Target, the SANT/Myb domain from Hexamita inflata: MDLQLYFGMRQSKERSLWSFNEDQLLLKYVKELGQNNYNQIANLLTSKTNKQVYFRLRYLKQLFVQKRTEQRTRNMYRGWFEFFEQV

Starting design, a 74-residue minibinder: SLEAILEVDDPEAKIIVRIPADAILASKAGGASGDDDDGAAGMKFTAEDVKDFLDQFPQVPEEAKQAIIDLAAS

A model of the two together, with the target as the first chain:
């Protein structure tokens, strides 16, 4: 593996990753501001851009649609699945 | 509308992640656009934004990721 390529991929991966705390804050702000307010949500998170927020919300919704009955996934994303079930 | 479809073959789950064509087309709009708004669904997406998203899925073959990134850049 090319060390320069690996290093570049690692830096991008670390920037784009979502921690448990970031996912919890995202859920809080989505409840307060609504799902379509990407710029304001990103401003409150400070660690993510509005585009990263958009992609994360899209991913979480697809995860809910496709994996909502899988117990392991429900446990890992319990707050999000509860939120999506209400809407 | 055209969608880029990414099939994520996670050992625990297969997930189809759809990226709307308007998000990709907005990333191709190089000049200033009056319809681009960071506060709404009209956000400008670049190939780097798509790459940042795809970096979350190491299980996806790099060839598939590059094809989607190339689409966003073209």
């Amino acid at each position: 593996m090319d060390l320069q390529l690996y290093f570049g991929m690692r830096q991008s991966k670390e920037r784009s990753l979502w921690s448990f705390n970031e996912d919890q804050l995202l859920l809080k702000y989505v409840k307060e501001l609504g799902q379509n307010n990407y710029n304001q949500i990103a401003n409150l998170l400070t660690s993510k851009t509005n585009k990263q927020v958009y992609f994360r919300l899209r991913y979480l919704k697809q995860l809910f649609v496709q994996k909502r009955t899988e117990q392991r996934t429900r446990n890992m994303y319990r707050g999000w699945f509860e939120f999506f079930e209400q809407v | 509308s055209l969608e880029a479809i990414l099939e994520v073959d996670d050992p625990e789950a297969k997930i189809i992640v759809r990226i709307p064509a308007d998000a990709i087309l907005a990333s191709k709009a190089g000049g200033a656009s009056g319809d681009d708004d960071d506060g709404a669904a009209g956000m400008k997406f670049t190939a780097e934004d798509v790459k940042d998203f795809l970096d979350q899925f190491p299980q996806v073959p790099e060839e598939a990721k590059q094809a989607i990134i190339d689409l966003a850049a073209s």

The site lay mainly along a helical stretch of the target from Asn50 to Lys67, where aromatic Tyr54, Phe55 and Tyr59 sat among basic and polar side chains. Target Ser16, Leu17, Trp18 and Tyr38 completed it. All structures and outcomes here were computed, not measured in any assay.

Each step edited the running best, initially the starting design, which could not be placed reliably on the target.

## Step 1

Applied to the running best, Lys14→Asn/Asp38→His/Ala41→Tyr/Phe53→Asp was predicted to disfavor binding. Helix 3 traded an aromatic ring for a charge, but neither design docked convincingly, so no contact explained the loss.

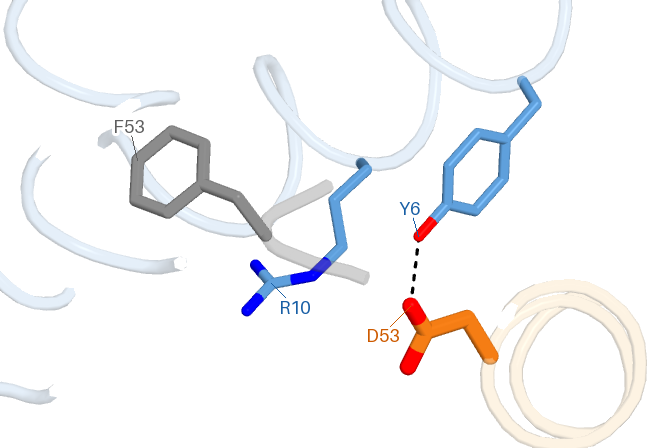
Phe53→Asp near target Tyr6 and Arg10, with the old binder laid onto the new pose, the old side chain gray, the new one orange and target residues blue. Dashes in these pictures mark polar contacts in a single prediction; the discussion ignores those that don't recur across predictions.

## Step 2

Carrying Ile19→Arg/Ala40→Leu/Phe53→Glu/Pro58→Ile, the binder was expected to bind worse than the running best. Charges replaced hydrophobic side chains in helices 2 and 3, possibly removing useful packing surface, though the placement stayed uncertain.

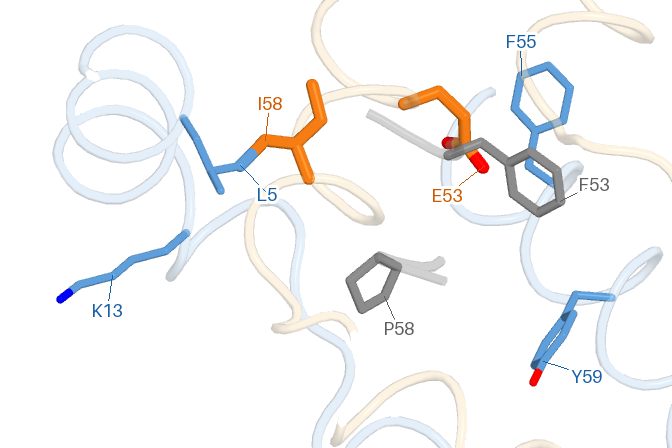
Phe53→Glu/Pro58→Ile with target Leu5, Lys13, Phe55 and Tyr59.

## Step 3

The modelled interface after Met43→Phe/Phe45→Glu/Asp49→Glu/Gln56→Trp was plausibly less stable. These edits covered helix 3 and the loop before it, and yielded no dependable contacts to interpret.

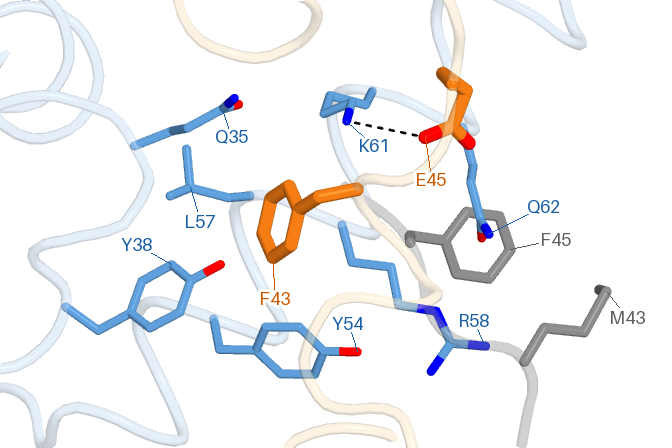
Met43→Phe/Phe45→Glu near target Tyr38, Tyr54 and Arg58, with the binders overlaid.

## Step 4

On its own, Phe57→Asn disfavored predicted binding. A small amide replaced an aromatic ring in the loop after helix 3. The ring presumably helped the fold or the interface, but the unresolved pose left open which.

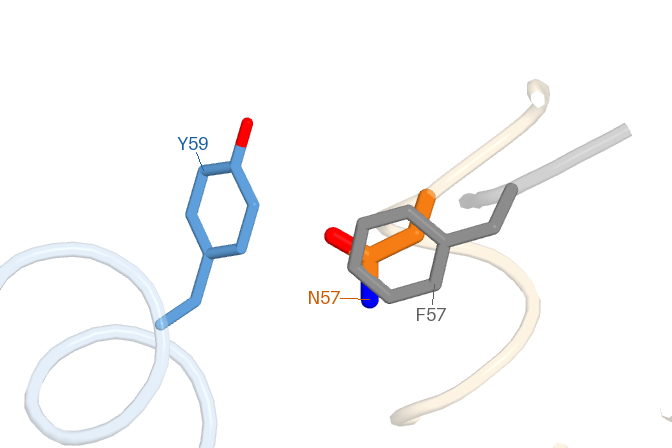
Phe57→Asn beside target Tyr59.

## Step 5

With Ile19→Tyr/Pro20→Phe/Asp49→Leu/Lys51→Gly, the binder was predicted to bind worse than the running best. Helix 2 gained bulky rings and helix 3 lost charges, but no clear binding mode emerged to show which mattered.

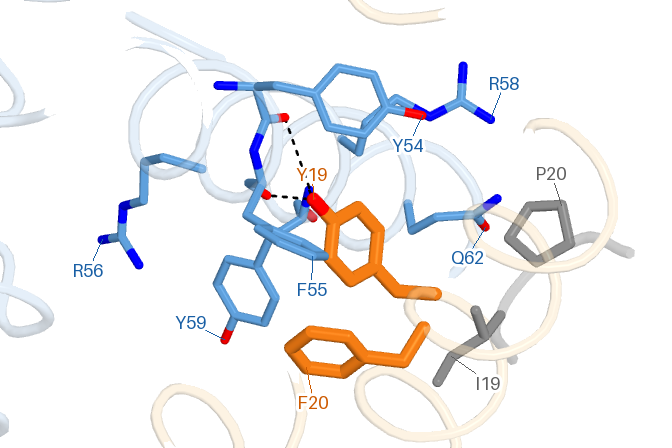
Ile19→Tyr/Pro20→Phe near target Phe55, Arg58 and Tyr59, with the binders overlaid.

## Step 6

After Ala41→Ser/Asp52→Tyr/Asp55→Thr/Pro58→Leu, the computed interface was plausibly less stable. Removing acids from helix 3 may have reduced attraction to the basic site, although the docking was too uncertain to confirm this.

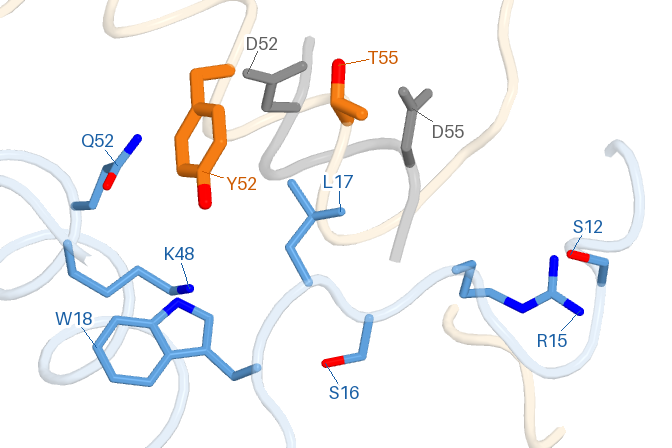
Asp52→Tyr/Asp55→Thr with target Arg15, Ser16, Trp18 and Gln52.

## Step 7

Applied to the running best, Gly30→Asn was roughly binding-neutral in the prediction. Adding a polar side chain here in helix 2 did not settle the pose, and the starting design remained the running best.

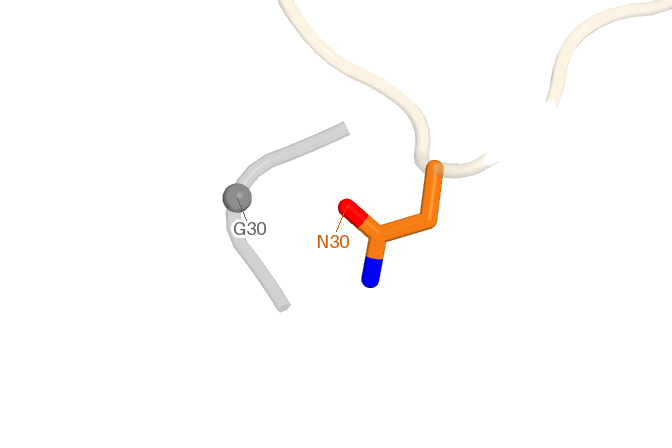
Gly30→Asn with the binders overlaid and no target residue near enough to draw.

## Step 8

Carrying Glu12→Asp/Asp38→Ala/Ala41→Glu/Met43→His, the binder was expected to bind worse than the running best. An acid in helix 2 became shorter and the loop lost a flexible hydrophobic side chain. No trustworthy contacts accounted for the result.

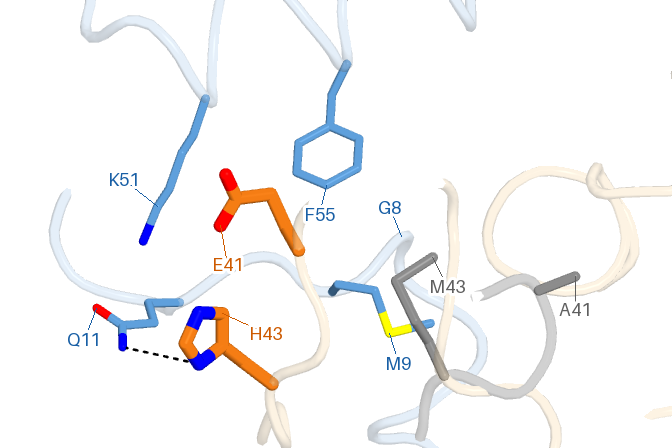
Ala41→Glu/Met43→His near target Met9, Lys51 and Phe55, with the binders overlaid.

## Step 9

The predicted interface after Ile16→Val/Ala40→Lys/Ala41→Phe/Phe45→Val was plausibly less stable. One edit trimmed a helix 2 side chain and the rest reshaped the loop, but the binder still lacked a definite position. None of the edits so far was carried forward.

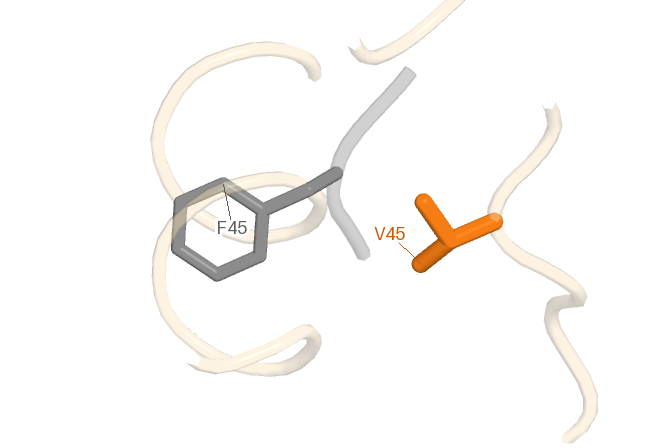
Phe45→Val with the binders overlaid and no target residue within drawing range.

## Step 10

Applied to the running best, Ile5→Leu/Ile16→Val/Ile19→Val/Gln59→Glu strongly favored predicted binding, and this variant became the running best. The binder now had a well-defined pose. In helix 2, Val19 nestled against target Phe55, Arg58 and Tyr59, while Val16 grazed target Tyr59. Binder Leu5, in helix 1, and Glu59, in a loop, made no lasting contact.

Valine keeps isoleucine's branched, hydrophobic character with one carbon fewer, which may have let helix 2 fit against the target's rings. No single edit could be credited, and Ile16→Val had also been part of the unfavorable step 9.

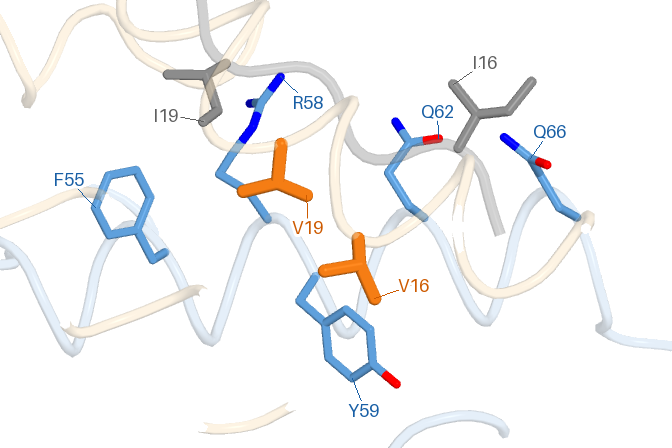
Ile16→Val/Ile19→Val with target Phe55, Arg58, Tyr59, Gln62 and Gln66.

## Step 11

Carrying Ala40→Gly, the binder was predicted to bind like the running best, and the edit was not kept. The loop alanine had rested on target Tyr54, whereas glycine only brushed target Asn36 and Tyr38. The methyl group apparently contributed little.

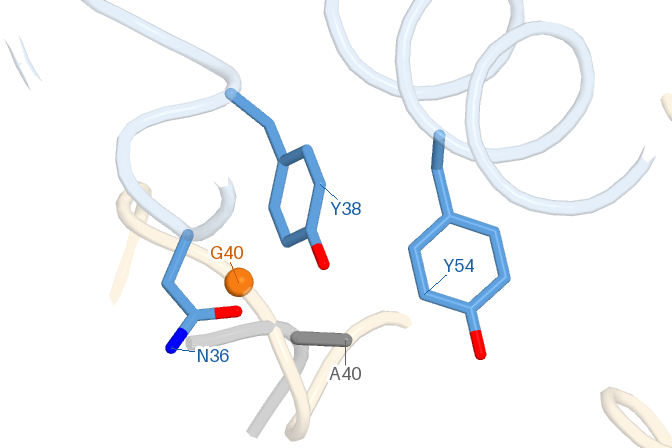
Ala40→Gly with target Asn36, Tyr38 and Tyr54.

## Step 12

The modelled interface after Ala40→Tyr was plausibly as stable as before, so alanine stayed. The new ring lay against target Tyr38, replacing the contact with target Tyr54. Since glycine, alanine and tyrosine fared alike, this position seemed to be a tolerant edge of the interface.

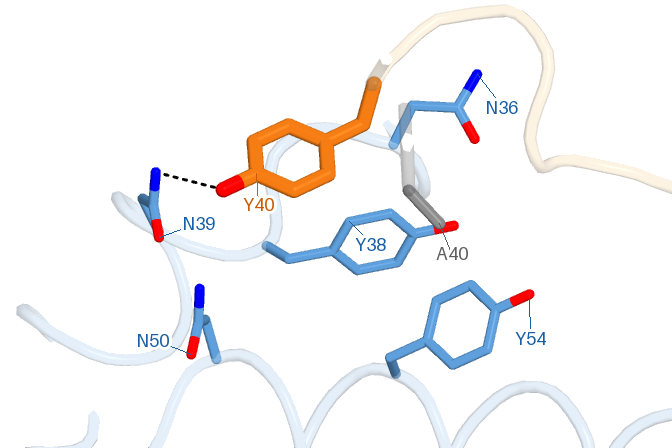
Ala40→Tyr with target Tyr38, Asn50 and Tyr54.

## Step 13

Together, Arg18→Ala/Ala29→Glu/Ala32→Asp/Phe45→Leu were computed to be about binding-neutral and were not retained. In helix 2, Arg18 had only skimmed target Gln62 and Gln66, and none of the replacements there engaged the target steadily.

In the loop, Leu45 preserved phenylalanine's packing against target Tyr54 and Phe55 but lost target Lys51, while binder Val19 gained contact with target Gln62. An aliphatic side chain thus appeared adequate at position 45, at least in this combination.

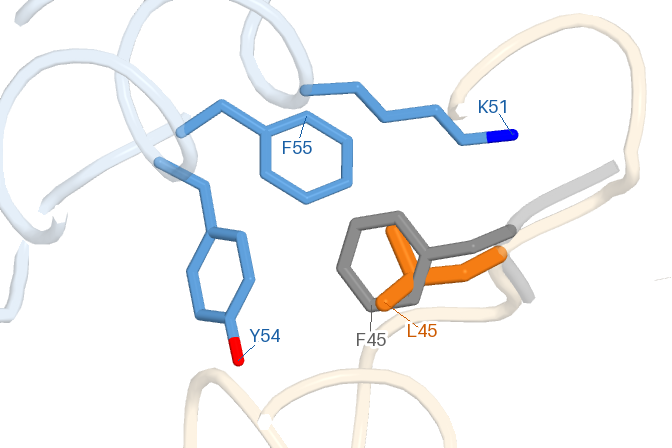
Phe45→Leu with target Lys51, Tyr54 and Phe55.

## Step 14

With Glu12→Ser/Val19→Ser/Gly39→Leu/Gln56→Asn, the binder was expected to bind far worse than the running best. Replacing Glu12 removed a salt bridge to target Lys67. Ser19 still met target Tyr59 and formed a hydrogen bond to target Gln66, but gave up valine's packing against target Phe55 and Arg58.

Leu39 pressed on target Asn36 and Tyr38, which glycine had hardly reached. Asn56 stayed against target Leu17 and exchanged packing on target Ser16 for hydrogen bonds to the target backbone at Ser16 and Trp18. Binder Asp52 lost its hydrogen bond to target Gln52. The new contacts apparently could not offset the losses, though no edit's share was isolated.

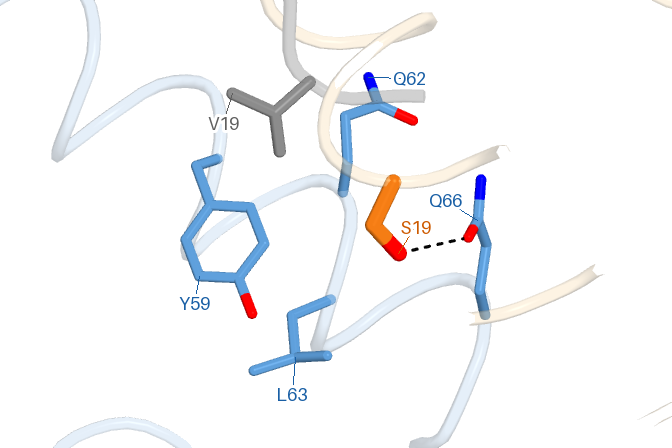
Val19→Ser near target Tyr59, Gln62, Leu63 and Gln66, with the binders overlaid.

## Step 15

The predicted interface after Val19→Tyr/Ala40→Asn/Asp52→Leu/Gln56→Ser was plausibly far less stable, and the pose became unreliable. Tyrosine may have been too large for valine's place against target Phe55, Arg58 and Tyr59. Helix 3 could also have been responsible: leucine could not reproduce Asp52's hydrogen bond to target Gln52, and serine offered less reach toward target Ser16 and Leu17.

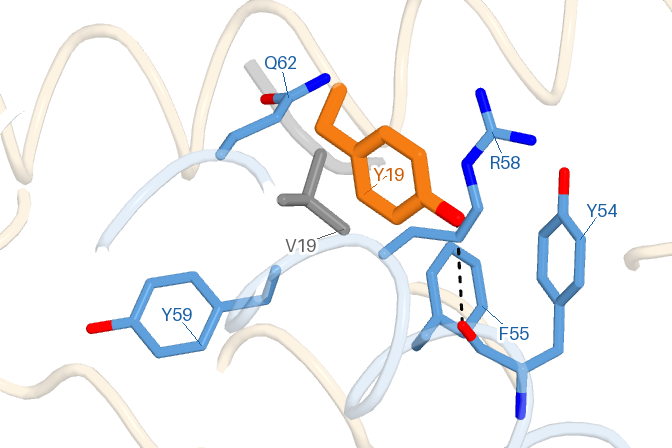
Val19→Tyr with target Tyr54, Phe55, Arg58, Tyr59 and Gln62.

## Step 16

Applied to the running best, Ile15→Phe/Val19→Arg/Ala23→Met/Asp49→Arg strongly disfavored computed binding, so the step 10 design stood. The variant had no dependable placement. Binder Ile15 had lain against target Tyr59, Gln62, Gln66 and Lys67, and binder Ala23 against target Tyr54, so larger side chains may have crowded this face of helix 2.

Charge offered another explanation. Arg19 replaced a neighbor of target Arg58, and Arg49 replaced the acid that had formed a salt bridge with target Lys51, inviting repulsion at both places.

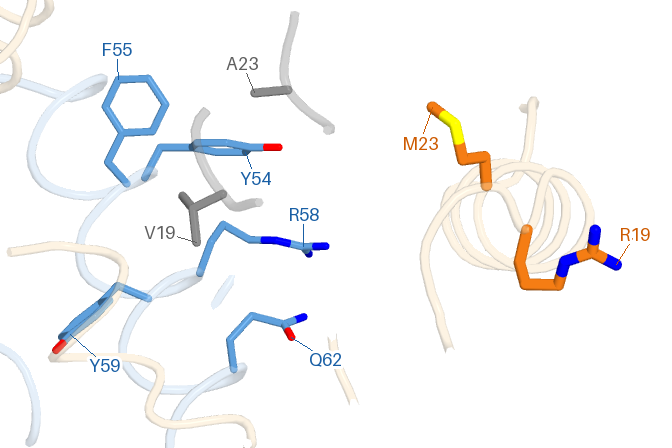
Val19→Arg/Ala23→Met near target Tyr54, Phe55, Arg58 and Tyr59, with the variant laid onto the earlier pose.

## Step 17

Carrying Pro20→Ala, the binder was predicted to bind better than the running best, and the edit was kept. Proline had packed against target Phe55, which alanine touched only lightly, but its neighbors adjusted. Binder Val16 settled onto target Tyr59, binder Ala23 met target Phe55, and binder Val19 left that ring and gained target Gln62.

Proline lacks the backbone NH needed for regular helical hydrogen bonding. Alanine may therefore have let helix 2 sit better as a whole, despite making less contact itself.

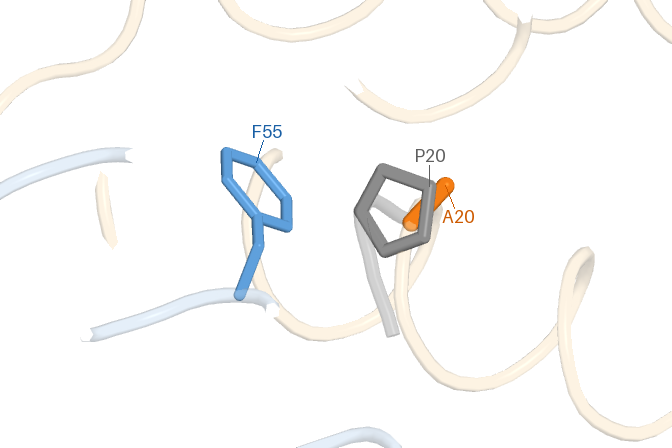
Pro20→Ala beside target Phe55.

## The final design

The overall best carried Ile5→Leu/Ile16→Val/Ile19→Val/Pro20→Ala/Gln59→Glu. Its interface was confidently modelled, and its predicted binding was far better than at the start.

Final sequence: SLEALLEVDDPEAKIVVRVAADAILASKAGGASGDDDDGAAGMKFTAEDVKDFLDQFPEVPEEAKQAIIDLAAS

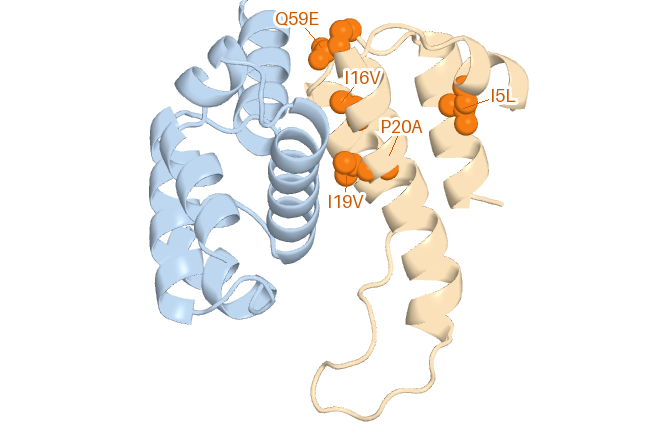
The final complex, with the target pale blue, the binder pale orange and side chains that differ from the start as orange spheres.

## What this target wants

The predictions favored compact hydrophobic side chains along binder helix 2. Ile15 lay along the target helix from Tyr59 to Lys67, with Val16 on target Tyr59, Val19 on target Arg58 and Gln62, and Ala23 on target Phe55. Alanine was preferred to proline at position 20. Larger hydrophobic binder residues, Met43, Phe45, Phe53 and Phe57, together covered target Tyr38, Tyr54, Phe55 and Tyr59. Leucine appeared acceptable at 45, and position 40 tolerated very different sizes.

Around this core, the favored design paired acids with lysines: binder Glu12 with target Lys67, and binder Asp49 with target Lys51. Hydrogen bonds joined binder Asp52 to target Gln52, binder Gln56 to the backbone of target Ser16, and the backbone of binder Lys44 to target Lys51.

The predictions argued against asparagine in place of binder Phe57. They also disfavored variants with polar, bulky or basic residues at 19, acids at 53, or no acid at 12, 49 or 52, although those cautions came only from combined edits.